# A minibinder on the strand surface of Cas2

The CRISPR-associated endoribonuclease Cas2 offered its binder a surface of β-strands, rich in aliphatic and aromatic side chains, with polar groups among them and helical residues alongside. A 91-residue minibinder covered this surface mainly with its first helix, helped by its fourth helix and the loop that follows.

Target sequence: MYIILVYDIQVERVAKVCKYLRQHLNWIQNSVFEGQLTKAQFARVKSGLAALTDPEKDSIIIYQLRDARWMNKEVMGVDKNPATNLL

Starting binder: MPRLSKRILIGLMKLALRYLRAASSPESLRAARALGEAIRIVQAGERPSPEEVERLFEAIFSNPVFRRFVEEFRELKEELERKLRELAARR

In silico complex, binder last:
């Protein structure tokens, strides 16, 4: 499964969370990670995030997408209409 | 559903901006410019005019690349609309 993870994490925890996320996902930009994960890998990432975050102060949103590897390839310069290439 | 925090909203807007710039058509670059303006307004907490808000909505929300993006990131359009209208309504 391909995921995009967006977060708002308190400053005292954000460095540790980012270090953990870099072990499993790719950093896109501030507060955003992406990656292709198996179901088992995704479960491990969620468990690790739960251990590192405070649900009353931190916010994480995870989008499960279709495999966006073709989207990143198409968007980076080979296709102006990435949606039509999905058939 | 919980509302998006300001940081998450800006994160999604910046992600959408990457997609618009990569598409690089004149229409997508106009939408990217409008989205960049919206990002600045939200970050600064400025008060846009109602006319500016409607112009930004038309430029951003009518764009096909942005429409595709919000099919996957469904909260973005509603939360951006809510935030810009909220800012415009302040005195």
């Amino acid at each position: 499964m391909y995921i995009i993870l967006v977060y708002d994490i308190q400053v005292e925890r954000v460095a540790k969370v980012c270090k953990y996320l870099r072990q499993h996902l790719n950093w896109i930009q501030n507060s955003v990670f992406e990656g292709q994960l198996t179901k088992a890998q995704f479960a491990r990432v969620k468990s690790g995030l739960a251990a590192l975050t405070d649900p009353e102060k931190d916010s994480i949103i995870i989008y499960q997408l279709r495999d966006a590897r073709w989207m990143n390839k198409e968007v980076m310069g080979v296709d102006k209409n990435p949606a039509t290439n999905l058939l | 559903m919980p509302r998006l925090s300001k940081r998450i909203l800006i994160g999604l807007m910046k992600l959408a901006l990457r997609y618009l710039r990569a598409a690089s058509s004149p229409e997508s670059l106009r939408a990217a410019r409008a989205l960049g303006e919206a990002i600045r307004i939200v970050q600064a907490g400025e008060r846009p005019s109602p006319e500016e808000v409607e112009r930004l909505f038309e430029a951003i929300f009518s764009n096909p690349v942005f429409r595709r993006f919000v099919e996957e990131f469904r909260e973005l359009k509603e939360e951006l609309e809510r935030k810009l209208r909220e800012l415009a309504a302040r005195r």

Every structure and binding outcome described here came from computation, with no experimental measurement behind it. Each variant carried substitutions in the working design, meaning the best binder up to that point.

## L12Y, K14N and E75Y

In the binder's first helix, Leu12 rested against target Tyr63 and Lys14 grazed target Gln29, while loop residue Glu75 hydrogen-bonded to the same tyrosine. The three substitutions, when placed in the working design, shifted predicted binding very unfavorably. No reliable pose emerged. Two new rings may have crowded Tyr63, but no single cause was isolated.

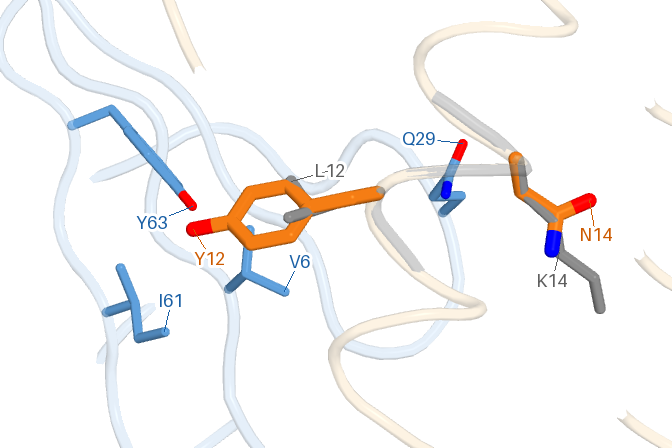
L12Y and K14N overlaid on the earlier pose, with old side chains gray, new ones orange, and target Val6, Gln29, Ile61 and Tyr63 blue. Here and below, any dashes link polar atoms that lie close in one sampled model; the discussion ignores those that don't recur across predictions.

## Y19L and K83I

Binder Tyr19, in the first helix, lay against target Met71; Lys83, in the fifth, had no lasting contact. Scoring placed this pair far below the working design in predicted binding. The binder's position became uncertain, plausibly because leucine could not replace the broad aromatic surface.

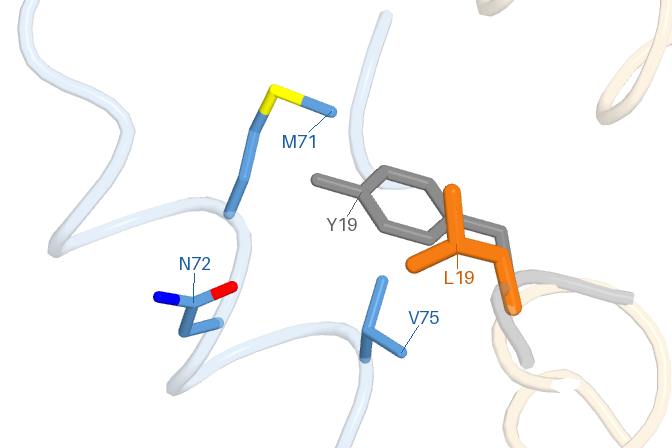
Y19L overlaid on the earlier pose, near target Met71, Asn72 and Val75.

## I8T, Y19F and E72A

Binder Ile8, early in the first helix, nestled among target Val6, Tyr7, Asp8, Ser59 and Ile61. Tyr19 met target Met71, and fourth-helix Glu72 met target Leu65. The variant was predicted to bind much less strongly than the working design, and it had no convincing pose. Smaller, polar threonine probably suited the site poorly, although the lost tyrosine hydroxyl or glutamate side chain could also have mattered.

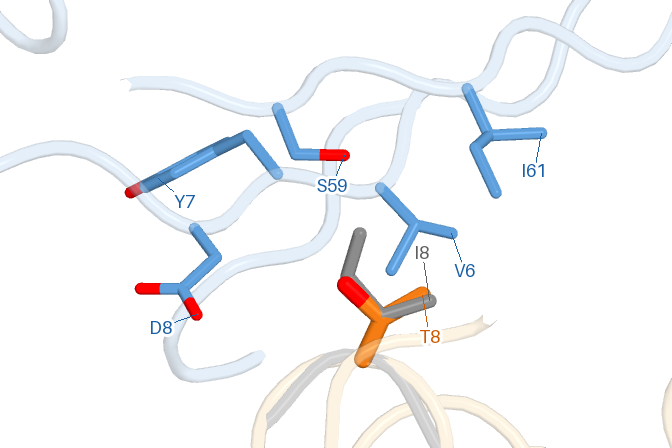
I8T overlaid on the earlier pose, among target Val6, Tyr7, Asp8, Ser59 and Ile61.

## G11A and R74P

Binder Gly11, in the first helix, made a backbone hydrogen bond to target Gln29; loop residue Arg74 had no regular partner. Introducing both substitutions raised predicted binding greatly, and the variant became the working design. Ala11 kept the bond, and Pro74 brushed target Tyr63. Alanine favors helices and proline restricts loops, so either may have steadied the binding conformation.

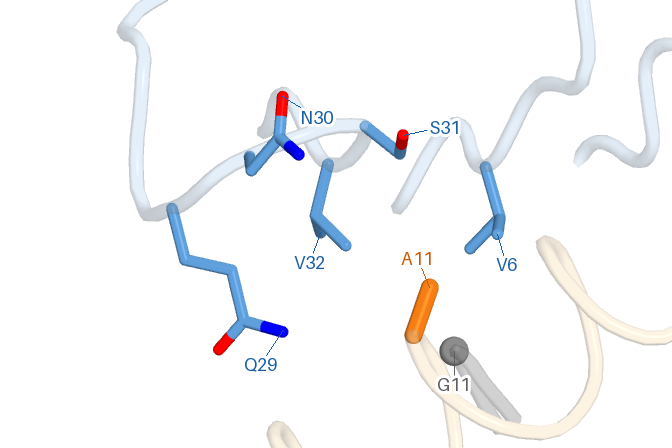
G11A beside target Val6, Gln29, Asn30, Ser31 and Val32.

## S25I, R68N and P74A

Binder Arg68, in the fourth helix, now leaned on target Trp70 and Glu74. In the binder's loops, Pro74 skimmed target Tyr63 and Ser25 lacked a steady contact. These substitutions left predicted binding about where it was and were not retained. Asn68 still touched target Trp70, Ala74 lost its contact, and binder Leu15 reached target Met71. Neither Arg68 nor Pro74 seemed indispensable, though opposing effects could have cancelled.

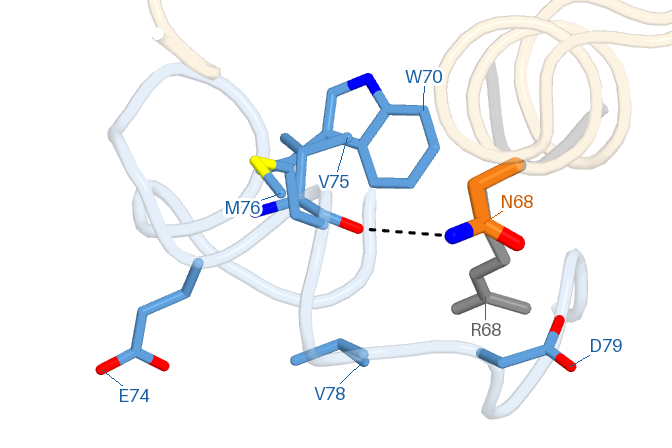
R68N near target Trp70, Glu74, Val75 and Met76.

## E72F and E75W

Binder Glu72 lay against target Leu65 and Trp70, and Glu75 still hydrogen-bonded to target Tyr63. The computed ranking put the variant far below the working design. It found no dependable pose, suggesting that one or both rings were too bulky despite their hydrophobic neighbors.

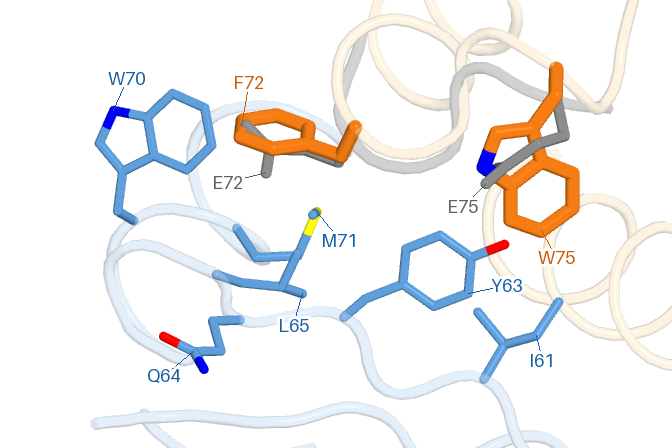
E72F and E75W overlaid on the earlier pose, near target Tyr63, Leu65 and Trp70.

## A11V and E75L

Binder Ala11 held the backbone bond to target Gln29, and Glu75 its bond to target Tyr63. This variant was expected to bind far less strongly than the working design. Its placement was unresolved. Branched valine may have crowded a position that accepted glycine and alanine, but the leucine's effect could not be separated.

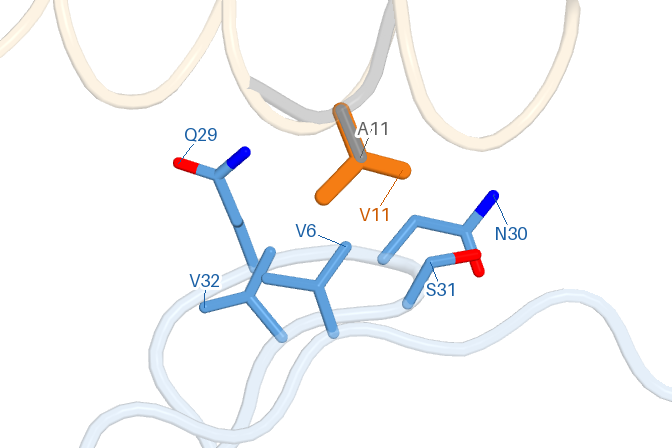
A11V overlaid on the earlier pose, beside target Val6, Gln29 and Val32.

## S5T, Q43E and P64E

Binder Ser5, just before the first helix, hydrogen-bonded to target Asp8. Gln43 and Pro64, in its second and fourth helices, made no sustained contact. Introducing the three substitutions raised predicted binding, and all were carried forward. Thr5 preserved the bond and neither glutamate engaged Cas2, so the contacts did not explain the gain.

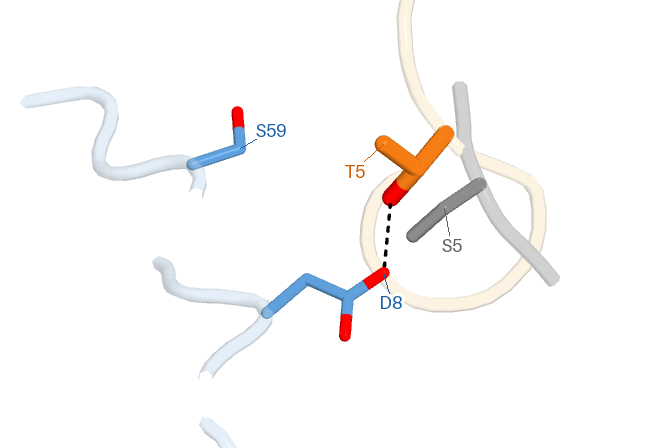
S5T beside target Asp8 and Ser59.

## K14L, R18K and R21I

Along the binder's first helix, Lys14 grazed target Gln29, Arg18 rested on target Ile28, and Arg21 had no stable partner. Placed in the working design, these substitutions shifted modelled binding sharply downward. Leu14 still grazed Gln29, while Lys18 hydrogen-bonded to it and no longer covered Ile28. That lost packing, or two new hydrophobic side chains with little target to cover, may have been costly.

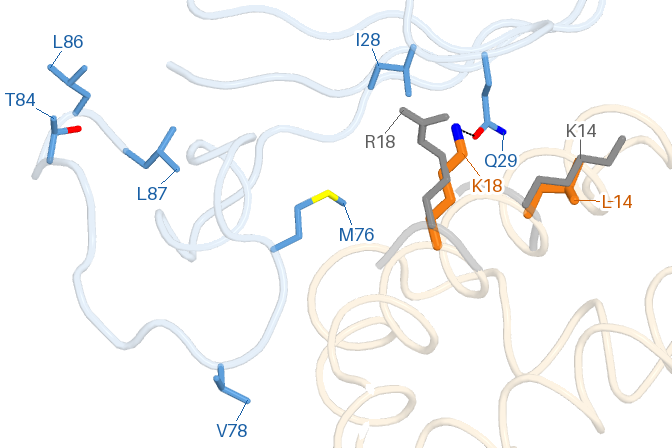
R18K and K14L with target residues including Ile28, Gln29 and Met76.

## S28D

Binder Ser28, in the second helix, made no persistent contact with Cas2. Scoring placed S28D roughly level with the working design in predicted binding, and it was not kept. Aspartate likewise found no partner, which probably explained the indifference.

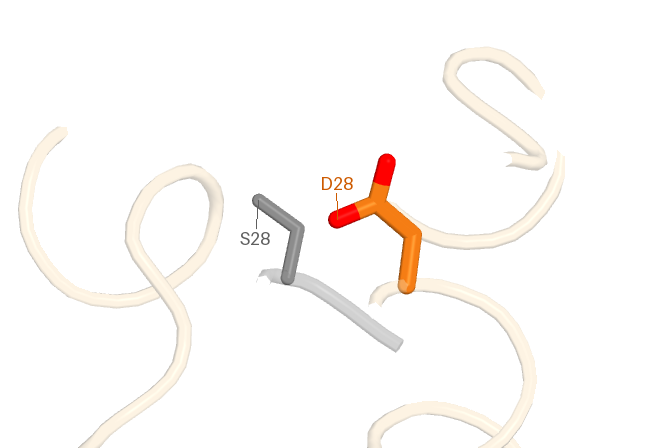
S28D, with no target residue near enough to be drawn.

## I8W and F73N

Binder Ile8 occupied its site beside target Val6 and Ile61, while loop residue Phe73 covered target Ile4, Tyr63 and Leu65. The variant was predicted to bind much more weakly than the working design. No trustworthy pose remained. Tryptophan may have overfilled one site, and asparagine may have left the other without hydrophobic cover.

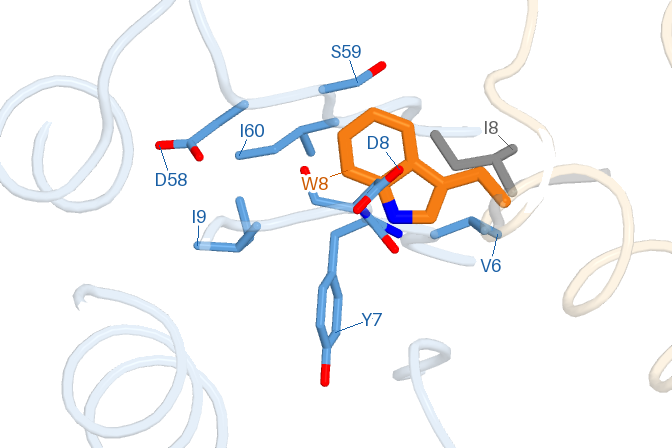
I8W overlaid on the earlier pose, among target Val6, Tyr7, Asp8 and Ser59.

## T5Y

Binder Thr5 hydrogen-bonded to target Asp8. Introducing T5Y alone lowered predicted binding greatly and left the pose uncertain. Serine and threonine hold a hydroxyl near the backbone; tyrosine probably carried its own too far out, on a ring that was hard to accommodate.

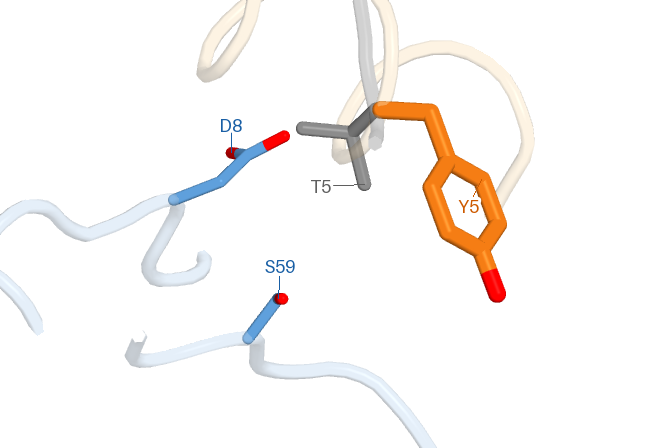
T5Y overlaid on the earlier pose, beside target Asp8 and Ser59.

## E75P

Binder Glu75 both pressed against target Tyr63 and hydrogen-bonded to it. E75P, when placed in the working design, shifted predicted binding favorably and was retained. Pro75 only brushed the tyrosine, but binder Arg18 gained hydrogen bonds to target Gln29 and the backbones of Ile28 and Val75. Meanwhile, binder Arg68 left target Trp70, and Glu72 lost its contacts with target Leu65 and the Arg66 backbone.

A stiffer loop may have reseated the binder in favor of its first helix. Since the Glu75 bond was dispensable here, the earlier losses with tyrosine, tryptophan and leucine more likely reflected their bulk or the accompanying substitutions.

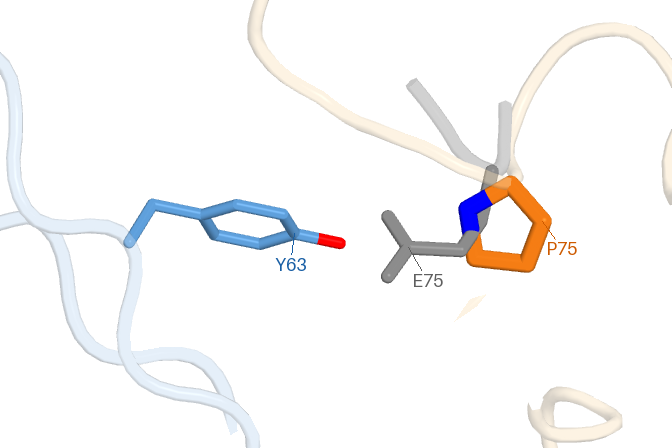
E75P beside target Tyr63.

## L15V

Binder Leu15, midway along the first helix, touched target Ile4. The computed ranking placed L15V far below the working design. Val15 met target Val32 instead. Binder Ala11 and Arg18 lost their bonds to target Gln29, and Arg18 also lost its bond to the Ile28 backbone. A new salt bridge from Arg18 to target Glu34 and contact between Tyr19 and target Met71 did not compensate. The shorter side chain apparently altered how the whole helix sat.

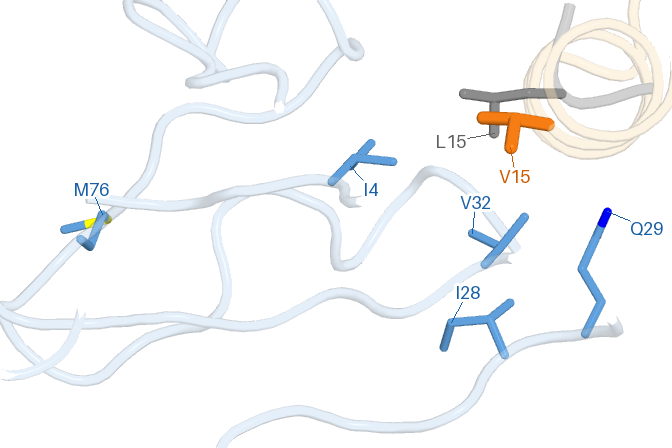
L15V among target Ile4, Ile28, Gln29, Val32 and Met76.

## I8A

Binder Ile8 fitted against target Tyr7, Asp8, Ser59 and Ile61. The I8A variant was predicted to bind far less strongly than the working design, and no clear pose was found. A methyl group probably left the site underfilled. Together with the threonine and tryptophan variants, this suggested a need for a medium-sized hydrophobic side chain.

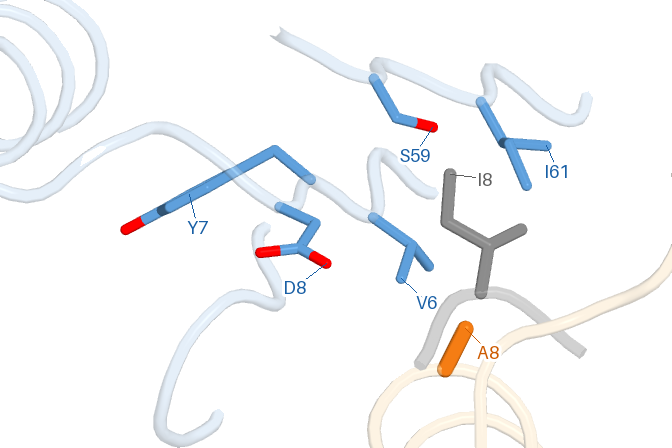
I8A among target Val6, Tyr7, Asp8, Ser59 and Ile61.

## L12F, R18M and F73Y

Binder Leu12 contacted target Val6 and Tyr63, Arg18 bonded to target Ile28, Gln29 and Val75, and Phe73 covered target Ile4, Tyr63, Leu65 and Trp70. Introducing the three substitutions lowered expected binding steeply, leaving no credible pose. Methionine could not reproduce arginine's hydrogen bonds, and the other two changes may have crowded close-fitting sites; their shares remained unknown.

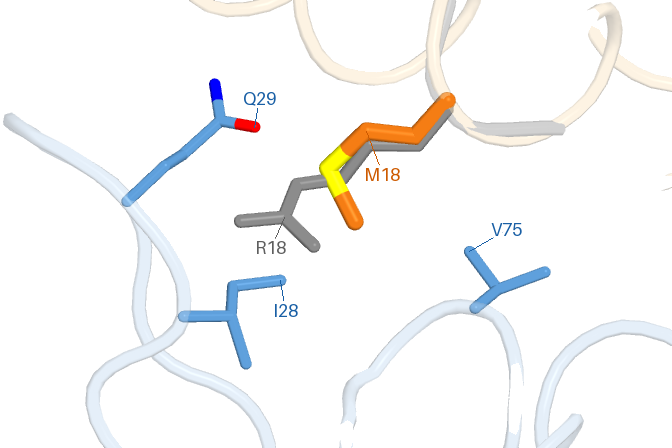
R18M overlaid on the earlier pose, near target Ile28, Gln29 and Val75.

## What Cas2 asked of a binder

The best design combined S5T, G11A, Q43E, P64E, R74P and E75P. Its interface was modelled with confidence, and its predicted binding far surpassed that of the starting binder.

Final binder: MPRLTKRILIALMKLALRYLRAASSPESLRAARALGEAIRIVEAGERPSPEEVERLFEAIFSNEVFRRFVEEFPPLKEELERKLRELAARR

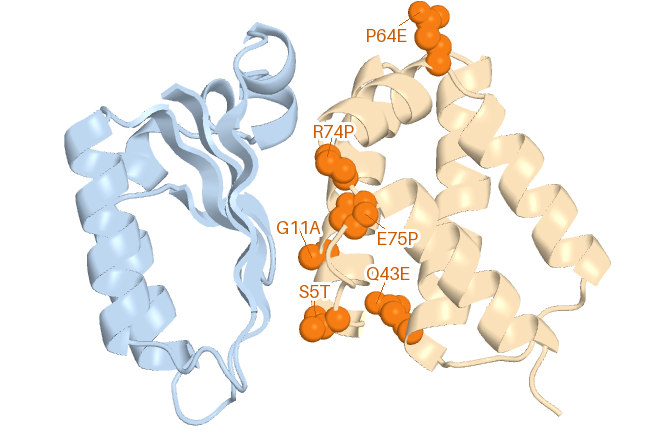
The final complex, with Cas2 pale blue, the binder pale orange, and side chains that differ from the start as orange spheres.

The predictions favored a closely fitted first helix, with the binder's aliphatic Ile8, Leu12 and Leu15 on the target strands and a small residue, Ala11, beside target Gln29. Polar contacts flanked this core: the short hydroxyl side chain of Thr5 and the positive charge of Arg7 met target Asp8, while Arg18 bonded to target Gln29 and nearby backbone. The binder's aromatic Tyr19 and Phe73 covered the region around target Trp70, and prolines at 74 and 75 suited the loop over target Tyr63, to which Pro74 made a backbone hydrogen bond.

Single substitutions gave the clearest guidance, favoring proline at binder position 75 and disfavoring smaller side chains at 8 or 15 and a large ring at 5. Less certainly, the combined variants argued against added bulk at 8, 11, 12, 72 or 75, and against replacing Arg18, Tyr19 or Phe73.